# A nanobody against a Hymenobacter histidine phosphatase family protein

The binder covers a mostly helical surface of this Hymenobacter protein, where small and nonpolar side chains lie among charged ones, with a loop at the edge. All structures and binding changes here are a model's predictions; none has been observed.

Target: MRHAEKGTEPANDPPLTPAGEQRALALRAKLKSKPVAAIFTTDTRRTRATVAPLAAALKLTPQVYNPRQLTELATQIKQTYAGKTVVVVGHSNTILETAEALGATRPVPTIGDAEFNYLLEVKVPAQGASTAKATRYGAGQK

Starting nanobody: QVQLQESGGGLVQAGGSLRLSCAASGNISSLLFVGWYRQAPGKEREFVAAIYVDGDTEYADSVKGRFTISRDNAKNTVYLQMNSLKPEDTAVYYCASITRGYWGQGTQVTVSS

Modelled complex:
Amino acid sequence: MRHAEKGTEPANDPPLTPAGEQRALALRAKLKSKPVAAIFTTDTRRTRATVAPLAAALKLTPQVYNPRQLTELATQIKQTYAGKTVVVVGHSNTILETAEALGATRPVPTIGDAEFNYLLEVKVPAQGASTAKATRYGAGQK
Amino acid sequence: QVQLQESGGGLVQAGGSLRLSCAASGNISSLLFVGWYRQAPGKEREFVAAIYVDGDTEYADSVKGRFTISRDNAKNTVYLQMNSLKPEDTAVYYCASITRGYWGQGTQVTVSS
């Protein structure tokens, strides 16, 4: 998924809004009972904040990845976490590309700038094509 | 905007107890996720404990059973009760709403052997 709703200050690395905090808690509620082996985040306040409640519930330390090197992330996931479930938080311009790096066709053509409620489920089989589907979580969008 | 300020740190012998306080300048009940984080010299900052607006709590495995987080909305304060302290608990302790990006300045806790 992408990061939750963010503020405007500081402009280069804004924190979440109150709506973004609610979304982070909705993510925790949805995934805290799942067998998540790892959490991957980019190095921003908004991405780290989005997974912070989930990471606390699962007792995982999120691992930072480079959003400009999605092929390397996909390789790490396939090699180190085969047979496991991982969570990846990214940005509106990277999460569909992350699904493609894992070998899936993007389930929607774009993620809008005001859309924060997509959860992409990517299945990476041992053999054959990966698949991705889009679901929604937490509060709706306008 | 909320400002957070920690107090209650200090020097304590192993096996002792301390209670940290985190006073908020705004309404602390408007923060849905408030926690304590710590950073020892030369180490990365790590999660210690958190309390949610609904009263749920989470603890790092290293402190579970020894530390208790609580919130007093009337006093606008979050507490961390630290019992059975170990030298490994030595760190600067920060109160934070990481989801909202609010951090205190930190309070030093030193546990001597």

Numbering runs sequentially along each chain, following no antibody scheme. Every replacement is in the binder, and each design is built on the baseline, the best design so far.

## Contacts across the CDR loops

Q: Is predicted binding increased, decreased or unchanged by F33L+Y52D+R100W?

A: Greatly decreased, with no reliable pose. In the baseline, Phe33 rests on the target's Ala52 and Pro53, Tyr52 hydrogen-bonds to its Arg28 and Pro53 backbone, and Arg100 to its Leu16 backbone. All are disturbed together, so blame cannot be assigned.

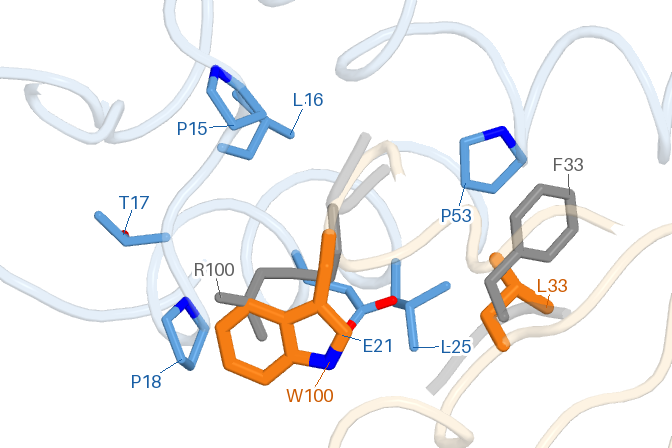
R100W and F33L, overlaid on the earlier pose near target Leu16, Glu21 and Pro53, with old side chains gray, new ones orange and target residues blue. Here and below, any dashes link polar atoms that lie close in one sampled model; the discussion ignores those that don't recur across predictions.

Q: How does I98N stack up against the baseline on predicted binding?

A: Behind it, and the pose becomes uncertain. Ile98 in CDR3 only grazes the target's Ala49 and Ala52, but a polar amide may suit those methyl groups poorly.

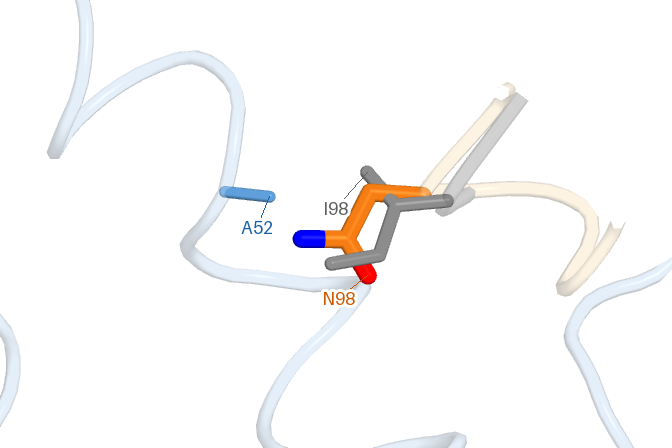
I98N beside target Ala52.

Q: Is F33Y+D56E predicted to weaken binding?

A: No, binding looks unaffected, and the baseline stays. Tyr33 keeps the backbone hydrogen bond to target Glu21 and trades the target's Ala52 for Leu25. The longer Glu56 adds target Lys32 to its salt bridge with Arg28. Meanwhile, binder Tyr52 loses its bond to the Pro53 backbone, perhaps offsetting any gain.

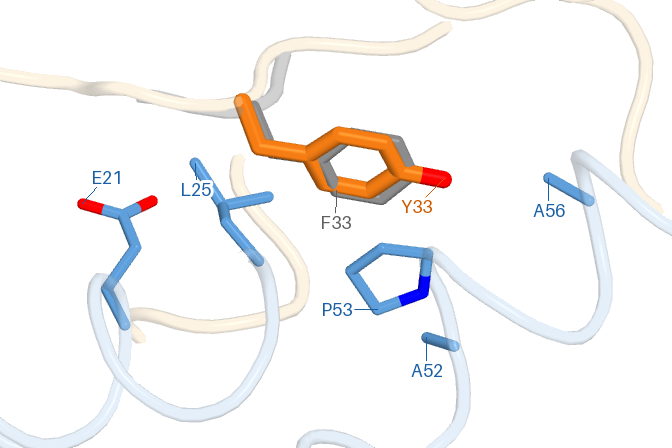
F33Y near target Glu21, Leu25 and Pro53.

Q: Is L31F+T99A+R100Y expected to hold the target as well as before?

A: No, far less well, and without a dependable pose. Leu31 hardly meets target Glu21, but Thr99 hydrogen-bonds to it and Arg100 lies against it. Removing the hydroxyl and positive charge beside this acid is a plausible cause.

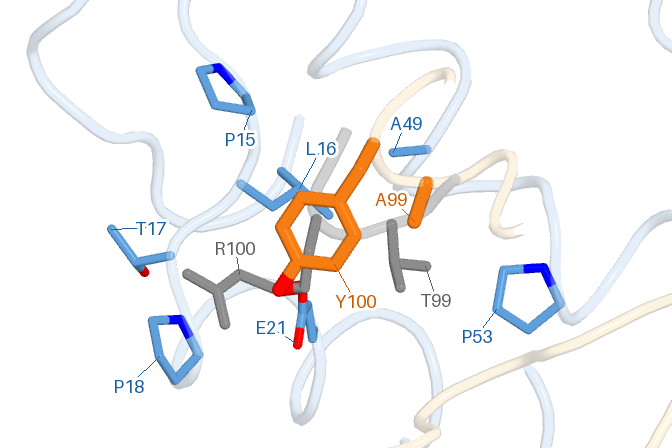
R100Y and T99A near target Leu16, Glu21 and Pro53.

Q: Does L32F+S97T+R100N raise, lower or preserve predicted binding?

A: It lowers it sharply, and no clear pose emerges. Binder Leu32 normally lies against the target's Glu21, Gln22 and Leu25, while Ser97 just brushes Glu21. Losing Arg100 is again a suspect, though it is not isolated here.

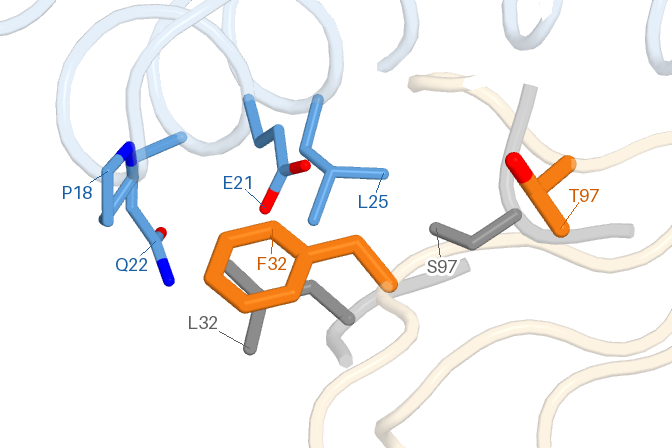
L32F and S97T near target Glu21, Gln22 and Leu25.

## CDR1 and CDR2 along the helices

Q: Where does Y52V+D56E stand against the baseline on predicted binding?

A: Far ahead, and it becomes the baseline. Val52 gives up tyrosine's hydrogen bonds and touches only target Leu25, while Glu56 pairs with the target's Arg28 and Lys32. Binder Phe33 shifts from target Ala52 to Leu25. Since D56E brought no net gain alongside F33Y, the smaller valine may let the loops settle better, but neither replacement is tested alone.

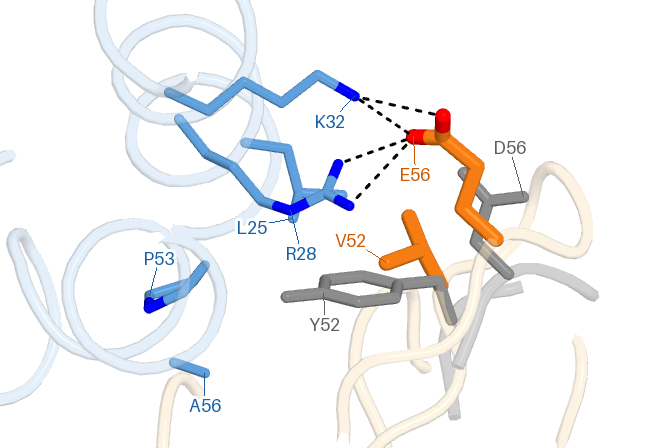
Y52V and D56E near target Leu25, Arg28 and Lys32.

Q: Does F33R+E58P weaken modelled binding?

A: Yes, severely, leaving no trustworthy pose. Arginine brings charge to where Phe33 meets the target's nonpolar Leu25 and Pro53. Proline removes Glu58's salt bridge to target Arg28 and constrains the backbone. Either could be responsible.

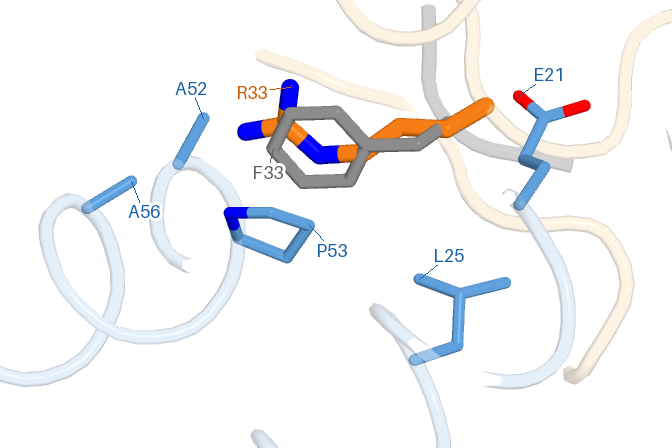
F33R near target Leu25 and Pro53.

Q: With F33V alone, is the predicted hold as good as before?

A: No, it is much poorer, and the pose is unresolved. Valine is nonpolar too, so that property is apparently not enough. It probably lacks the ring's reach across target Leu25 and Pro53.

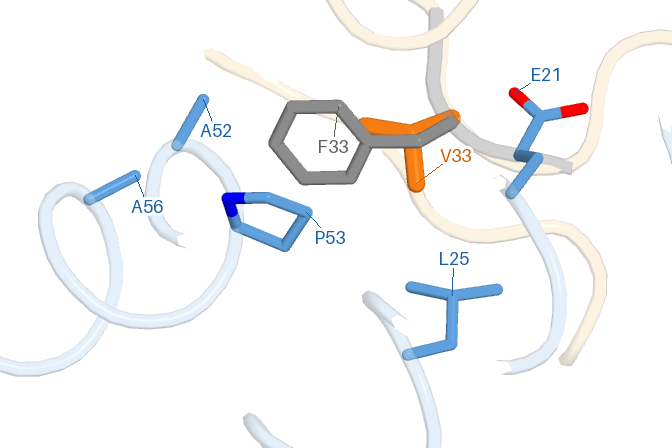
F33V near target Leu25 and Pro53.

Q: How would you classify the predicted effect of L32T+F33Y+E56Y on binding?

A: A large decrease, with no convincing pose. Tyr33 has been tolerated before, so suspicion falls on the others. Thr32 offers less nonpolar surface to target Leu25, and Tyr56 cannot form salt bridges with the target's Arg28 and Lys32.

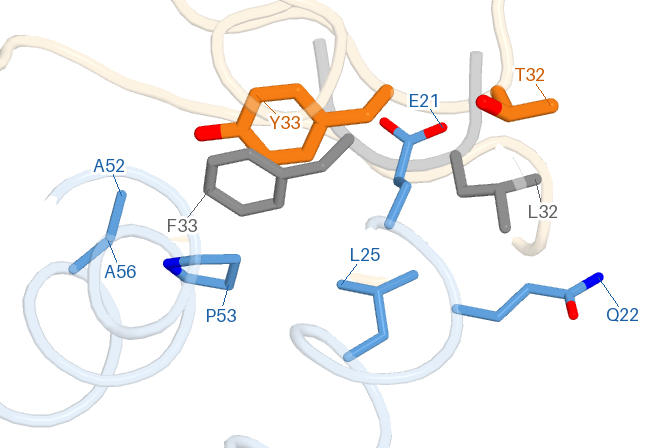
F33Y and L32T, overlaid on the earlier pose near target Gln22, Leu25 and Pro53.

Q: How does E58D compare with the baseline on predicted binding?

A: It comes out ahead and is carried forward. Like glutamate, Asp58 pairs with target Arg28 and rests on the target's Ala56 and Ala57. The contacts do not explain the gain, though a shorter side chain may have less freedom to lose on binding.

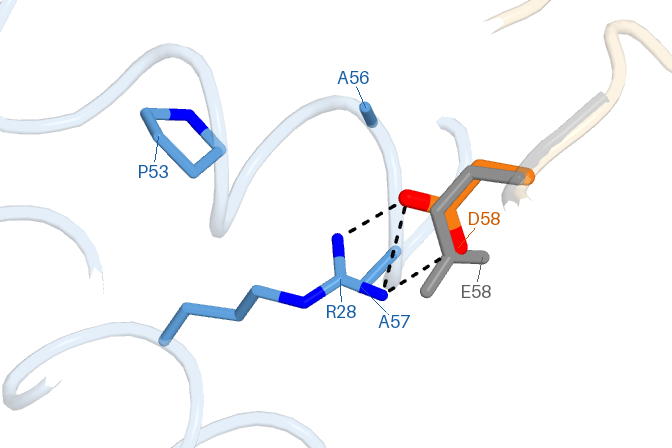
E58D near target Arg28, Ala56 and Ala57.

Q: Is I28L+F33Y+V34L expected to weaken binding?

A: No, it strengthens it, giving a new baseline. Tyr33 keeps phenylalanine's contacts, and binder positions 28 and 34 make no lasting contact before or after. Binder Val52 now also reaches target Arg28. CDR1 may be reshaped subtly, but no single replacement can take the credit.

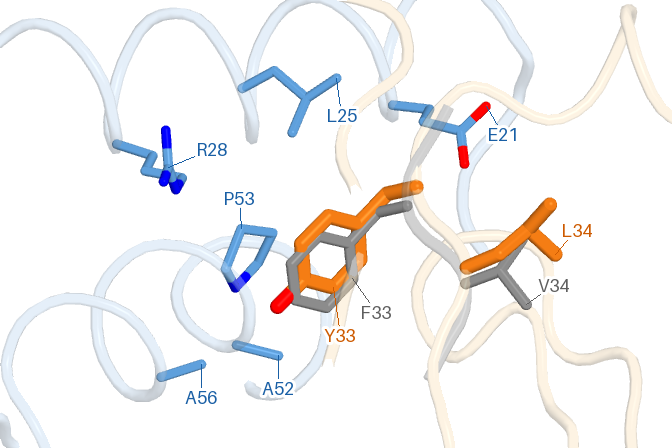
F33Y and V34L near target Leu25, Arg28 and Pro53.

Q: Does L32W still hold the target as well, in the prediction?

A: Yes, about as well, so the baseline stands. Trp32 keeps leucine's backbone bond to target Glu21 and its packing against Glu21, Gln22 and Leu25. There seems to be room for the ring, but it finds no new partner.

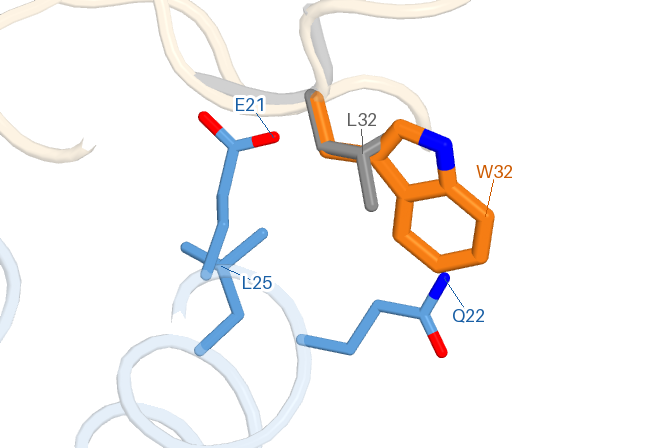
L32W beside target Glu21, Gln22 and Leu25.

Q: Does computed binding go up, go down or stay level with L31Y+L32W?

A: It goes down. L32W alone was neutral, which points to Tyr31, at least in this pairing. Yet Tyr31 only skims target Glu21, as leucine did, and Trp32 keeps its partners, so the contacts leave the loss unexplained.

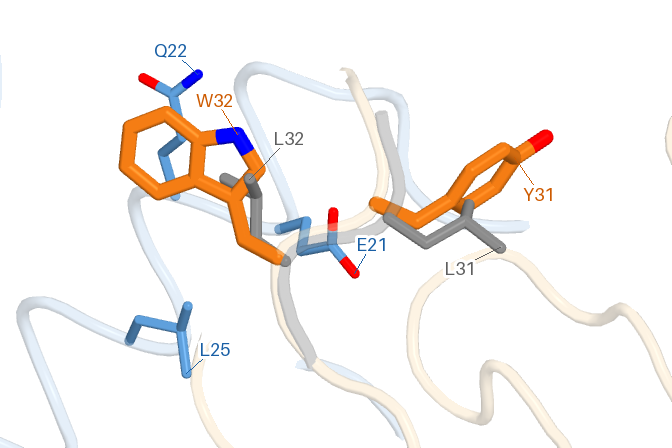
L32W and L31Y near target Glu21, Gln22 and Leu25.

## CDR3 and the target's loop

Q: How does D58N+R100K measure up to the baseline on predicted binding?

A: Far behind, with no settled pose. Asn58, in CDR2, lacks the charge that paired with target Arg28. Lys100 stays positive but lacks arginine's flat, hydrogen-bonding head for the target's Leu16 to Pro18 stretch. The two effects cannot be separated.

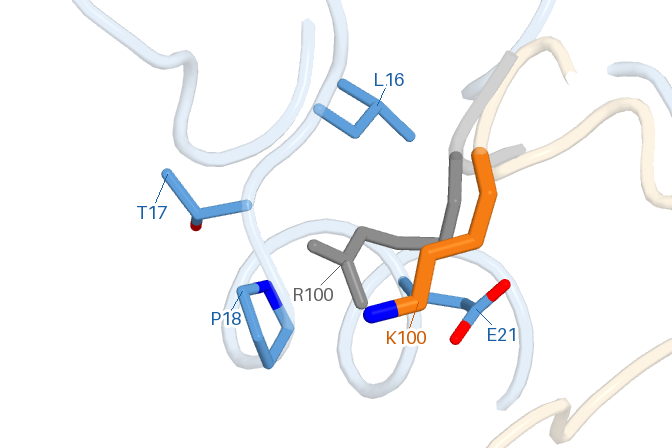
R100K near target Leu16, Thr17, Pro18 and Glu21.

Q: Does R100N by itself weaken predicted binding?

A: Yes, greatly. Arg100 bonds to the target's Leu16 backbone and lies along Thr17, Pro18 and Glu21, whereas the short Asn100 only brushes Pro15, Leu16 and Glu21. Binder Thr99 also loses a backbone bond to Leu16, and Val52 its contact with target Arg28. Arginine thus appears to steady more than its own corner.

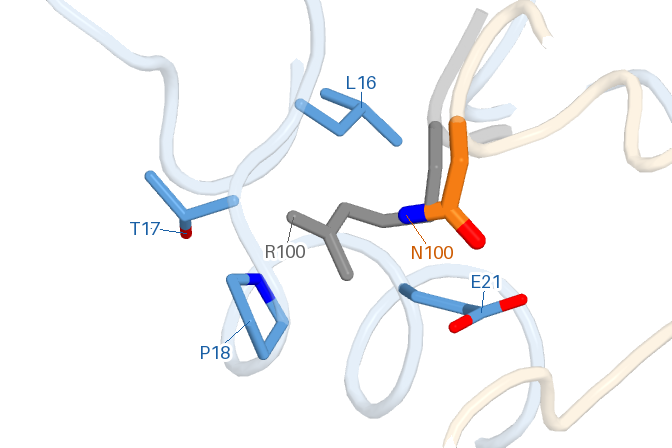
R100N near target Leu16, Thr17, Pro18 and Glu21.

Q: Is G101L predicted to keep the same hold on the target?

A: Yes, roughly, and it is not adopted. Glycine scarcely reaches target Pro15, while leucine settles against the target's Arg48 and Ala49. Binder Ser29 gains contact with target Pro18 and a hydrogen bond to Glu21, but Leu32 and Tyr33 lose their backbone bonds to Glu21. The gains and losses seem to cancel.

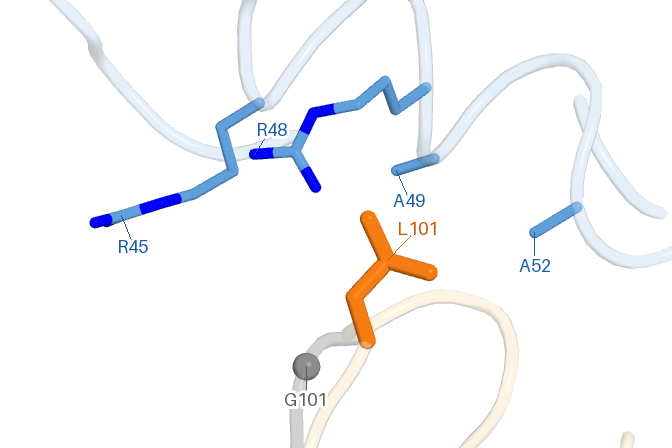
G101L near target Arg48 and Ala49, with the old binder overlaid on the new pose.

## The whole interface

The best design carries I28L+F33Y+V34L+Y52V+D56E+E58D. It is predicted to bind far better than the starting nanobody, with a confidently modelled interface.

Final nanobody: QVQLQESGGGLVQAGGSLRLSCAASGNLSSLLYLGWYRQAPGKEREFVAAIVVDGETDYADSVKGRFTISRDNAKNTVYLQMNSLKPEDTAVYYCASITRGYWGQGTQVTVSS

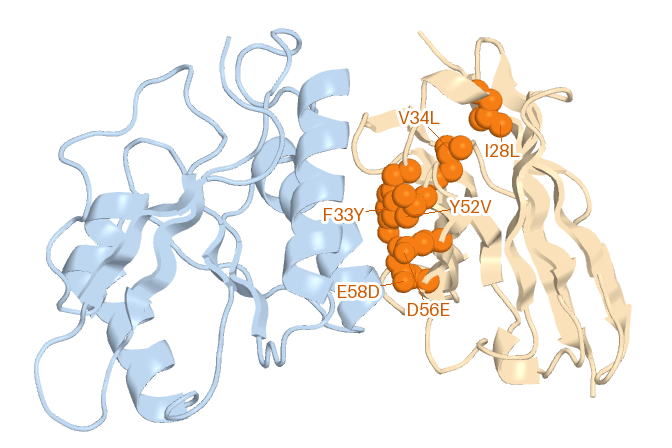
The final complex, with the target pale blue, the binder pale orange and side chains that differ from the start as orange spheres.

At the target's loop and Glu21, the predictions favor arginine at binder position 100, since every design replacing it falls far behind. Beside it, Thr99 supplies a hydroxyl to Glu21, which also bonds to the backbone of binder residues 32 and 33.

Around target Leu25 and Pro53, they favor an aromatic ring at binder position 33 and leucine or tryptophan at 32. Nonpolar Ile98 is preferred to asparagine against target Ala52.

At the target's Arg28 and Lys32, they favor acids: Asp58 over glutamate, and Glu56 together with a compact Val52. From the framework, Phe47 rests on target Ala56 and Asp61 pairs with target Lys59, though neither is varied.

The predictions argue against shrinking binder position 33 to valine or placing aromatics at both 31 and 32. Designs that remove the acid at 56 or 58 also fare badly, though always with other replacements present. Extra bulk or new contacts alone need not improve predicted binding.